The starting design is a nanobody (VHH) of 117 residues, set against a largely helical surface of a Sel1 repeat-containing protein from Pseudoduganella namucuonensis. All structures and effects on binding described here come from computation, and none has been tested by experiment.

Target sequence: MFSVYSIQTANAAQWSTTTGTMYSWEDAYRHCANMRAAGRSDWRLPTALELNDRYKNSMSKPAWNPNGSQIDWLWSISKKDGGPYFLVNVNNGARSWDNNRRAFLTCVSDSTIDPNSWLEDADGAKKIKDWARVVKIIAPEAKKNNPEALVFLGKLTFDGTGVQKNEDEAFKLYMAAAKQGQAIGQLSIAALYELGRGTGKDIKSAIYWYEKAAAQNEPGAADAAARLRNAR

Starting nanobody sequence: QVQLVESGGGLVQPGGSLRLSCAASRSPLFFFDMGWYRQAPGKERESVASHYGFLGTDYADSVKGRFTISRDNAKNTVYLQMNSLKPEDTAVYYCTTGLGNRPDGSWGQGTQVTVSS

Structure prediction before any mutation:
Amino acid sequence: MFSVYSIQTANAAQWSTTTGTMYSWEDAYRHCANMRAAGRSDWRLPTALELNDRYKNSMSKPAWNPNGSQIDWLWSISKKDGGPYFLVNVNNGARSWDNNRRAFLTCVSDSTIDPNSWLEDADGAKKIKDWARVVKIIAPEAKKNNPEALVFLGKLTFDGTGVQKNEDEAFKLYMAAAKQGQAIGQLSIAALYELGRGTGKDIKSAIYWYEKAAAQNEPGAADAAARLRNAR
Amino acid sequence: QVQLVESGGGLVQPGGSLRLSCAASRSPLFFFDMGWYRQAPGKERESVASHYGFLGTDYADSVKGRFTISRDNAKNTVYLQMNSLKPEDTAVYYCTTGLGNRPDGSWGQGTQVTVSS
């Protein structure tokens, strides 16, 4: 029984100490993104789900709010309906979305509680226009062959946002997602074949991939396939 | 090169609503980040709303909560729903794939929106 055994259980999230300092959302995001502590460089603002989970499953509010009532609302990277960011009350787990305020923060590292946290973190980096950070967040997920990350990186690579524009590489990234059944990846590959971008133009392949996306009810895919069949 | 045609502009009273349409051709719409810009007389062209596909949407602070960008991939069309219109919303509105003033972006001819009592 070694510290390696403890490291395996430390796949549980690490959390920074909450202080009495309040931040705007952007300053809170940057603060956690820039944190280097406990030998880690993957610190971020938590998702609302991660904060609610910590409220439910931690020892109690005293463990992360030692003064009881001094600290109340914590920023998250989760949005309400694509709009304002959720805040979570450390004392009762309630959610708010009043962003015309400053609030407290806690940073999280190496959390597996919310498997989609990297998407919300990348969206936060996009919000502050830190495209290098967007790529830093999504590239490891794409290396793990995550189909959502492959589509995201495919788009950034096609556009040349945060990485060098490369349509051939974007095609490979989209194809890797499409082969796993990712509907947006399938739609994108179909369009790339139709347009001859990142690959040679190939209307038969375009129809094939449009029909795969249509089978998943991806909007516009069935109409695109029909259009190409009728033009032949 | 995608071709863009705006429609739906007109004269409306303060507090009214309009829906602008931008029909795209020669390329599938979902392939582009799309946006609406506007230019009032004597002012620089400014971003109003942007649609980044599955990455979401973004709005100018002056229109947030009142305007909604959306797209219909089956119709190859992007929309701007404008509610609670104000006189300061008076401008020519342009649909574009040239978000961030990208030089390779396509622009429509524009549609006039006039908000006056």

Residues are numbered sequentially along each chain, not by an antibody scheme. In the nanobody's CDR1, Pro28 rests on the target's Leu195, Phe30 on Leu187, Ser188 and Ala191, and Phe31 on Phe158, Ala191 and Leu192. Asp33 of the same loop forms a salt bridge with the target's Lys155, while lying near the like charge of Asp159. In CDR2, Phe54 packs against the target's Val151, Phe152, Lys155 and Ile184, and Leu55 lies on Phe152 and Lys155, with a backbone hydrogen bond to Lys126. From CDR3, Arg102 hydrogen-bonds to the target's Thr161. This design is the initial baseline. Every mutation is made in the nanobody, and each trial is compared with the baseline, meaning the best design up to that point.

The first trial pairs Phe32→Leu in CDR1 with Thr57→Ile in CDR2, and the combination is predicted to be tolerated, with no real gain or loss. Neither position is in steady contact with the target before or after, which probably explains the indifference. Elsewhere, the nanobody's Tyr52 comes to lie on the target's Trp131 and Arg102 gains a hydrogen bond to the backbone of Asp159, to no net benefit. The baseline is unchanged.

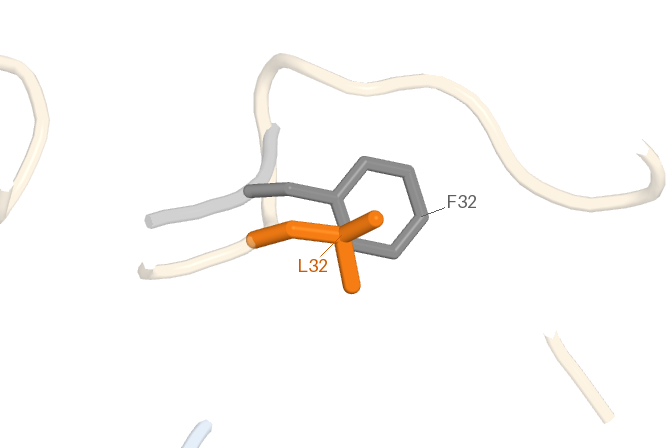
Phe32→Leu, with no target residue near enough to draw; in the close-ups, old side chains are gray, new ones orange and target residues blue. The close-ups each come from a single predicted structure, whose polar contacts are dashed; only those that persist from model to model count as bonds in the text.

Phe54→Trp, in CDR2, is predicted to be harmless, leaving the design about where it was. Tryptophan keeps the packing against the target's Val151, Phe152 and Ile184 but gives up that against Lys155. This mostly hydrophobic patch appears to accept a larger aromatic ring without rewarding it, and phenylalanine stays.

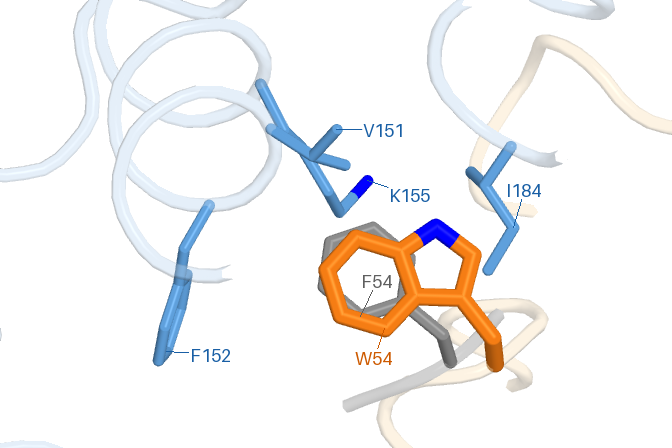
Phe54→Trp beside the target's Val151, Phe152, Lys155 and Ile184.

Together, Phe30→Leu in CDR1 and Leu55→Met in CDR2 are predicted to be highly damaging. The original residues lie on separate parts of the target, Phe30 around Leu187 and Leu55 on Phe152 and Lys155. The variant has no reliable modelled pose, so its contacts cannot be read. Both replacements remain hydrophobic, which suggests that hydrophobicity alone is insufficient at one or both sites. The pair is discarded.

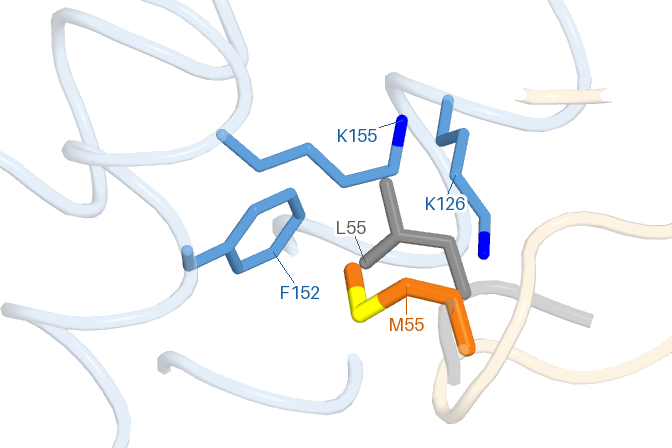
Leu55→Met with the target's Lys126, Phe152 and Lys155.

The next trial makes Phe30→Tyr and Leu55→Tyr, a combination predicted to be very harmful. Again the nanobody finds no dependable placement. Tyrosine adds a hydroxyl to the ring that sits by the target's Leu187 and Ala191, and puts a bulky aromatic group where leucine meets Phe152. Either might fit poorly, but the trial cannot separate them, and neither is kept.

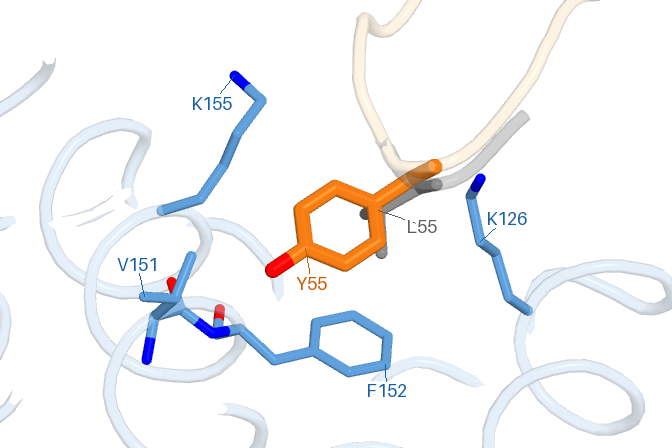
Leu55→Tyr with the target's Lys126, Val151, Phe152 and Lys155.

In CDR3, Leu99→Ile combined with Asn101→Gly is predicted to be advantageous. Neither position holds a steady contact with the target in either design, so contacts at these sites do not explain the gain. Isoleucine restricts the backbone and glycine frees it, and a change in the loop's preferred shape is one possibility. Both mutations enter the baseline.

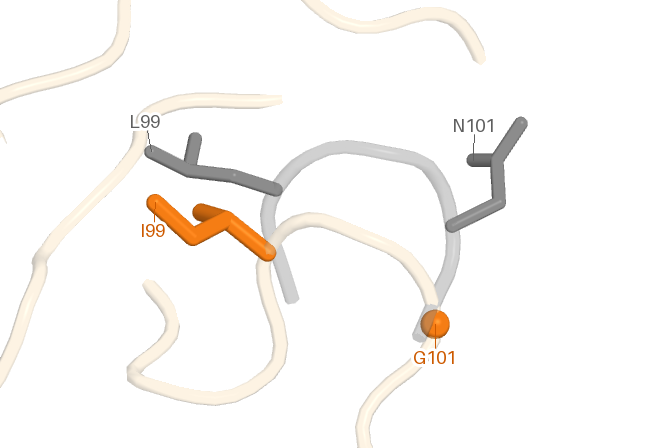
Leu99→Ile and Asn101→Gly, with no target residue close enough to be drawn.

For Gly53→Ser, in CDR2, the prediction is a harmful effect. The glycine has no lasting contact, and the serine only grazes the target's Lys155. The larger changes are next door: the nanobody's Phe54 loses its packing on Val151 and Phe152, and Leu55 the packing it has on Lys126 in the baseline, although Phe31 gains contact with Tyr174. Glycine may permit a backbone conformation that seats these CDR2 side chains, and it is retained.

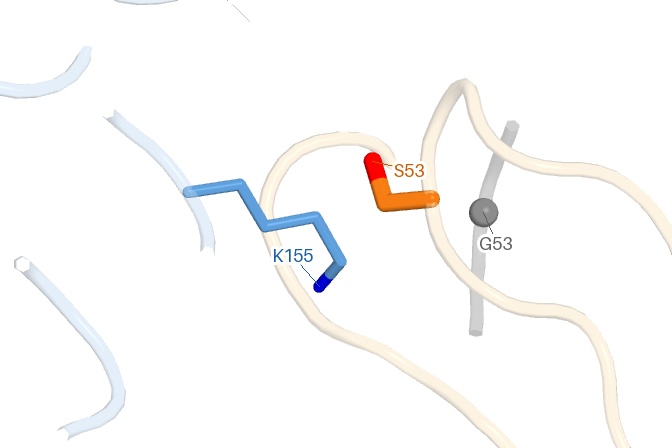
Gly53→Ser near the target's Lys155.

Joining Gly53→Ser to Gly100→Lys in CDR3 is predicted to be severely damaging. Neither glycine touches the target steadily in the baseline, and the variant yields no trustworthy pose. Because the serine alone carries a smaller penalty, the lysine probably adds to the damage, perhaps by placing a long side chain where the loop has little room. The baseline keeps both glycines.

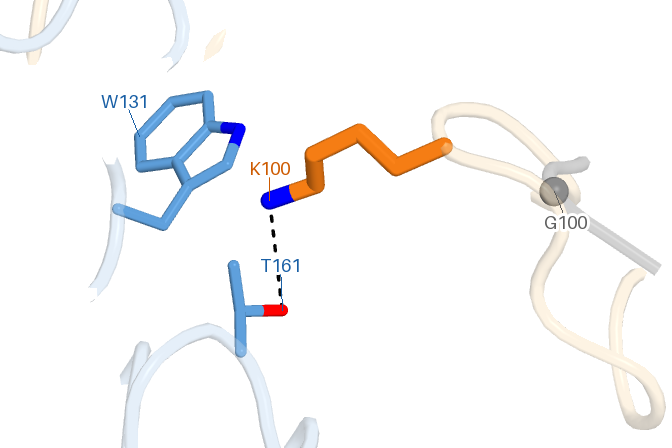
Gly100→Lys with the target's Trp131 and Thr161.

Phe30→His in CDR1, made with Asp104→Tyr in CDR3, is predicted to be helpful. In the baseline, Phe30 packs on the target's Leu187, Ala191 and Tyr210. Histidine stays on Leu187 and hydrogen-bonds to Tyr210, as suits a flat, polar ring between a hydrocarbon side chain and a hydroxyl. At position 104, a salt bridge with the target's Arg197 becomes a hydrogen bond to the same residue. The nanobody's Ile99 also gains packing on Phe158, while Arg102 loses a salt bridge with Asp159. The benefit cannot be assigned to either mutation alone, and both are carried forward.

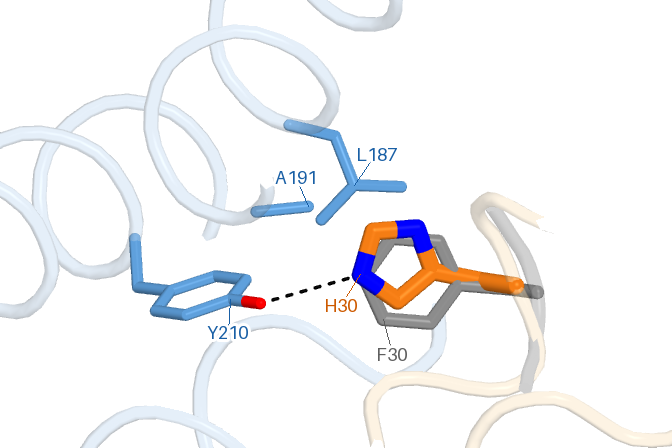
Phe30→His among the target's Leu187, Ala191 and Tyr210.

Phe54→Leu in CDR2 and Gly100→Leu in CDR3 are together predicted to be very damaging. Of the patch covered by Phe54, the smaller leucine retains only the target's Ile184. At position 100, where glycine just brushes Asp159 and Thr161, leucine packs on Trp131 and Thr161. The whole nanobody shifts, and its Ile99 leaves Phe158. Lost aromatic surface and added bulk in CDR3 are both plausible causes, and the variant is set aside.

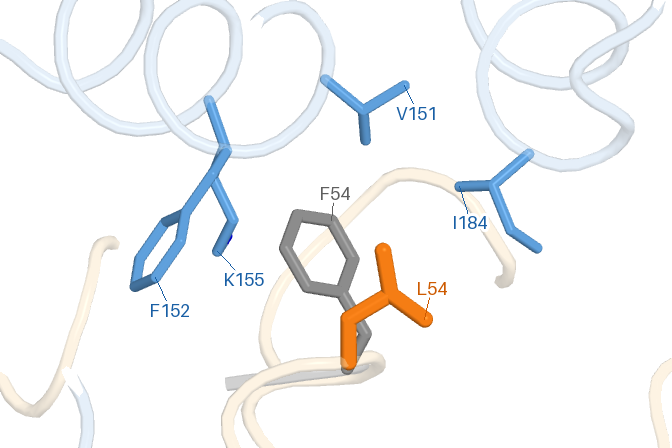
Phe54→Leu against the target's Val151, Phe152, Lys155 and Ile184.

The single CDR1 mutation Asp33→Tyr is predicted to be strongly harmful. It removes the like-charge pairing with the target's Asp159, but also the salt bridge with Lys155, and no convincing pose remains. The attraction to the lysine seems to matter more than the nearby repulsion, though the bulk of tyrosine may contribute as well. Aspartate is kept.

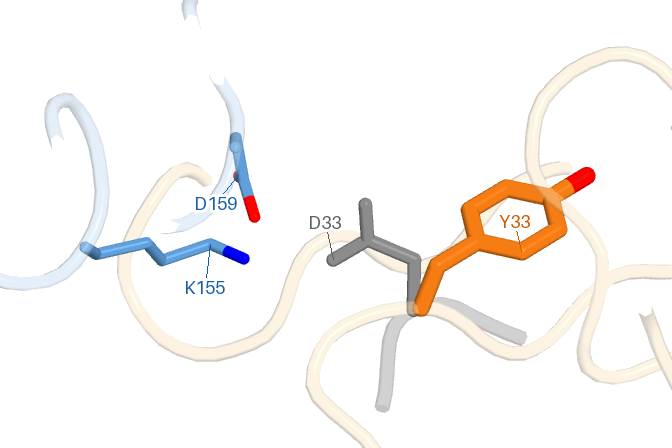
Asp33→Tyr, with the variant laid onto the earlier design's pose, beside the target's Lys155 and Asp159.

Ser27→Gly, also in CDR1, is predicted to be advantageous. Serine makes only a glancing contact with the target's Arg227, and glycine is similarly marginal, near Glu194 and Arg227. Such slight contacts do not account for the improvement. Added backbone freedom may help the following residues settle on the target. This variant becomes the baseline.

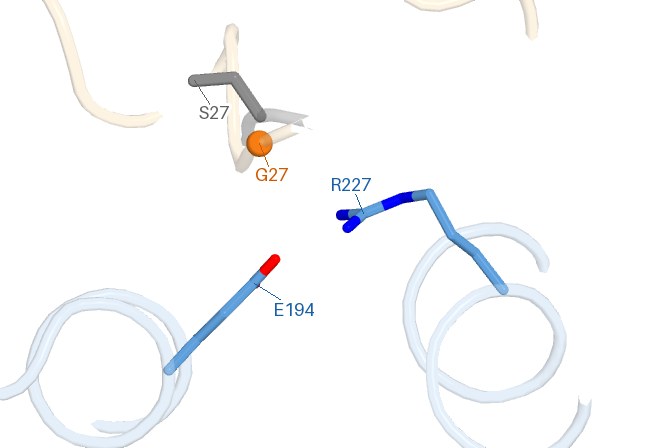
Ser27→Gly near the target's Glu194 and Arg227.

A damaging effect is predicted for Phe31→Leu in CDR1. In the baseline, the ring packs against the target's Phe158, Tyr174, Ser188, Ala191 and Leu192, whereas leucine no longer reaches Tyr174 or Ser188. The nanobody also loses the hydrogen bonds from His30 to Tyr210 and from Tyr104 to Arg197, along with the packing of Ile99 on Phe158. By filling this site, the ring appears to steady other parts of the interface, and it remains in place.

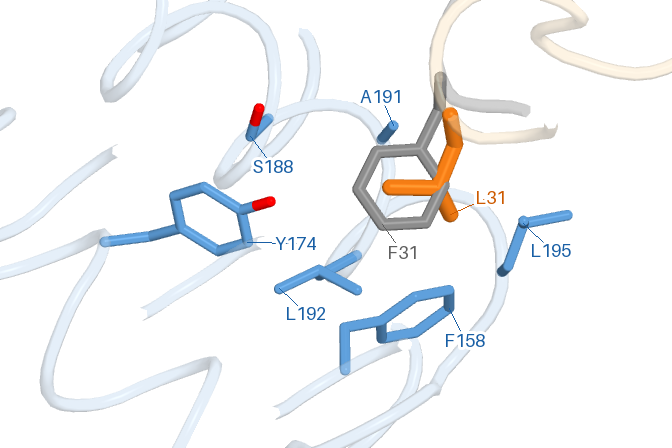
Phe31→Leu among the target's Phe158, Tyr174, Ser188, Ala191, Leu192 and Leu195.

At the neighbouring position, His30→Leu is predicted to be highly harmful. Leucine still packs on the target's Leu187 and now meets Gly220, but both the packing and the hydrogen bond with Tyr210 disappear. Since phenylalanine also serves here, the missing hydrogen bond is probably only part of the reason, and a flat ring of suitable size may matter too. Leucine could likewise be enough to explain the earlier result for Phe30→Leu with Leu55→Met. Histidine stays.

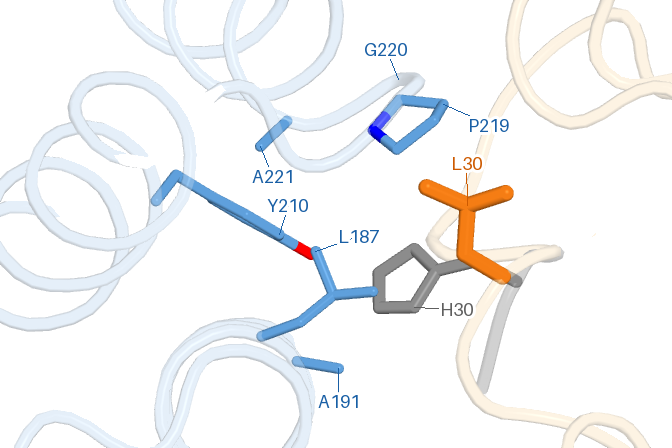
His30→Leu with the target's Leu187, Ala191, Tyr210, Pro219, Gly220 and Ala221.

Within CDR2, Tyr52→Gln plus Leu55→Arg is predicted to be severely damaging. Position 52 has only a faint contact with the target's Lys155 in either form. Arg55, however, abandons leucine's place on Lys126, Phe152 and Lys155, including the backbone hydrogen bond, and instead lies on Trp131 and Thr161 with a salt bridge to Asp159. The new ion pair apparently does not compensate for the lost seating, although the glutamine may share responsibility. Neither mutation is adopted.

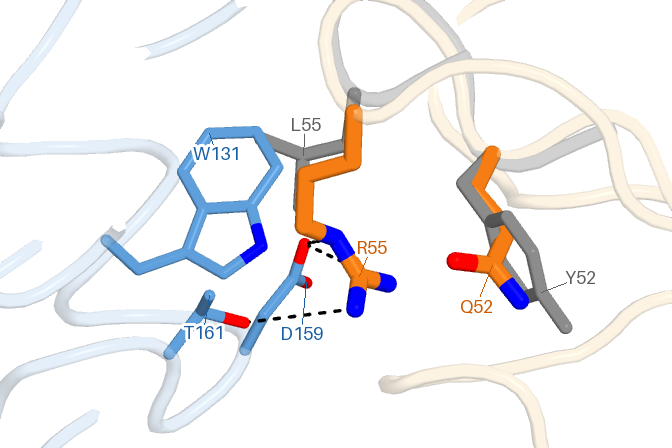
Leu55→Arg and Tyr52→Gln, with the old binder laid onto the new pose, near the target's Trp131, Asp159 and Thr161.

When His30→Gln in CDR1 accompanies Leu55→Met in CDR2, the result is predicted to be very harmful. Glutamine can form hydrogen bonds, yet it only skims the target's Leu187, Tyr210, Gly220 and Ala224. Methionine preserves leucine's contacts, including the backbone bond to Lys126, and adds packing on Trp131. This points to the loss of the ring at position 30 as the likelier cause, without clearing methionine. The baseline stands.

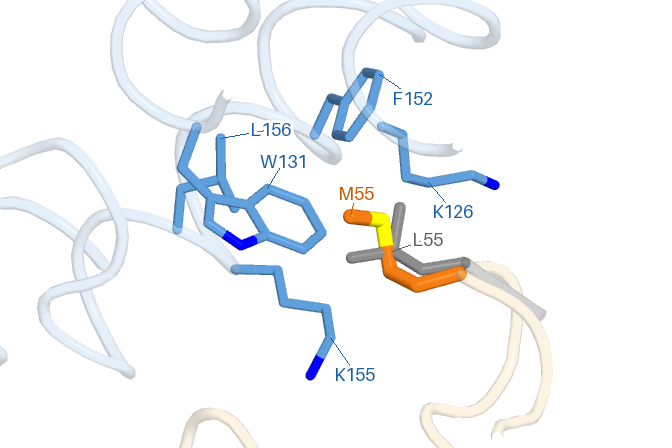
Leu55→Met with the target's Lys126, Trp131, Phe152, Lys155 and Leu156.

The best design overall carries Ser27→Gly, Phe30→His, Leu99→Ile, Asn101→Gly and Asp104→Tyr. It is predicted to be far better than the starting design, and its interface is modelled with confidence.

Final nanobody sequence: QVQLVESGGGLVQPGGSLRLSCAASRGPLHFFDMGWYRQAPGKERESVASHYGFLGTDYADSVKGRFTISRDNAKNTVYLQMNSLKPEDTAVYYCTTGIGGRPYGSWGQGTQVTVSS

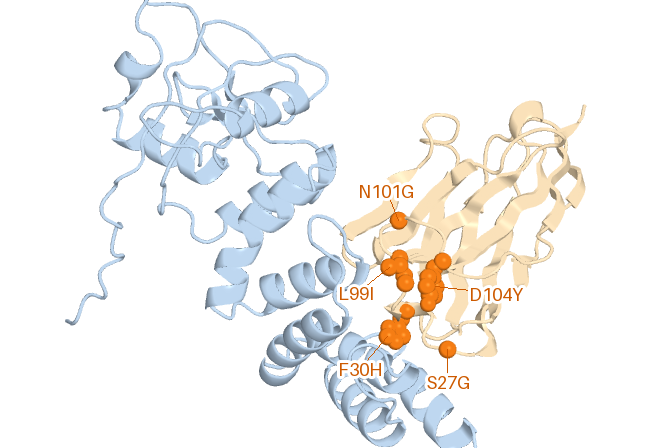
The whole final complex, with the target in pale blue, the nanobody in pale orange and the side chains that differ from the start as orange spheres.

Against this target, the predictions favor an interface carried mainly by CDR1 and CDR2. The nanobody's position 30 suits a compact ring, with histidine able to pack on the target's Leu187 and hydrogen-bond to Tyr210. Position 31 prefers phenylalanine to leucine in the site around Phe158, Tyr174 and Leu192, and position 33 favors aspartate opposite Lys155. Position 54 accepts either phenylalanine or tryptophan over Val151, Phe152 and Ile184. Leucine on Phe152 is the best-supported choice at 55, though its replacements appear only in paired mutations. Around this core, the favored design places Pro28 and Phe32 on the target's Leu195, Asp58 against Lys129, Ile99 on Phe158 and Tyr104 against Arg197.

The predictions also favor glycine at the nanobody's positions 27 and 53 and, on evidence from paired mutations, at 100 and 101. They argue against trading the rings at 30 and 31 for leucine, giving up the salt bridge to the target's Lys155, or accepting a new contact at the cost of established hydrophobic packing.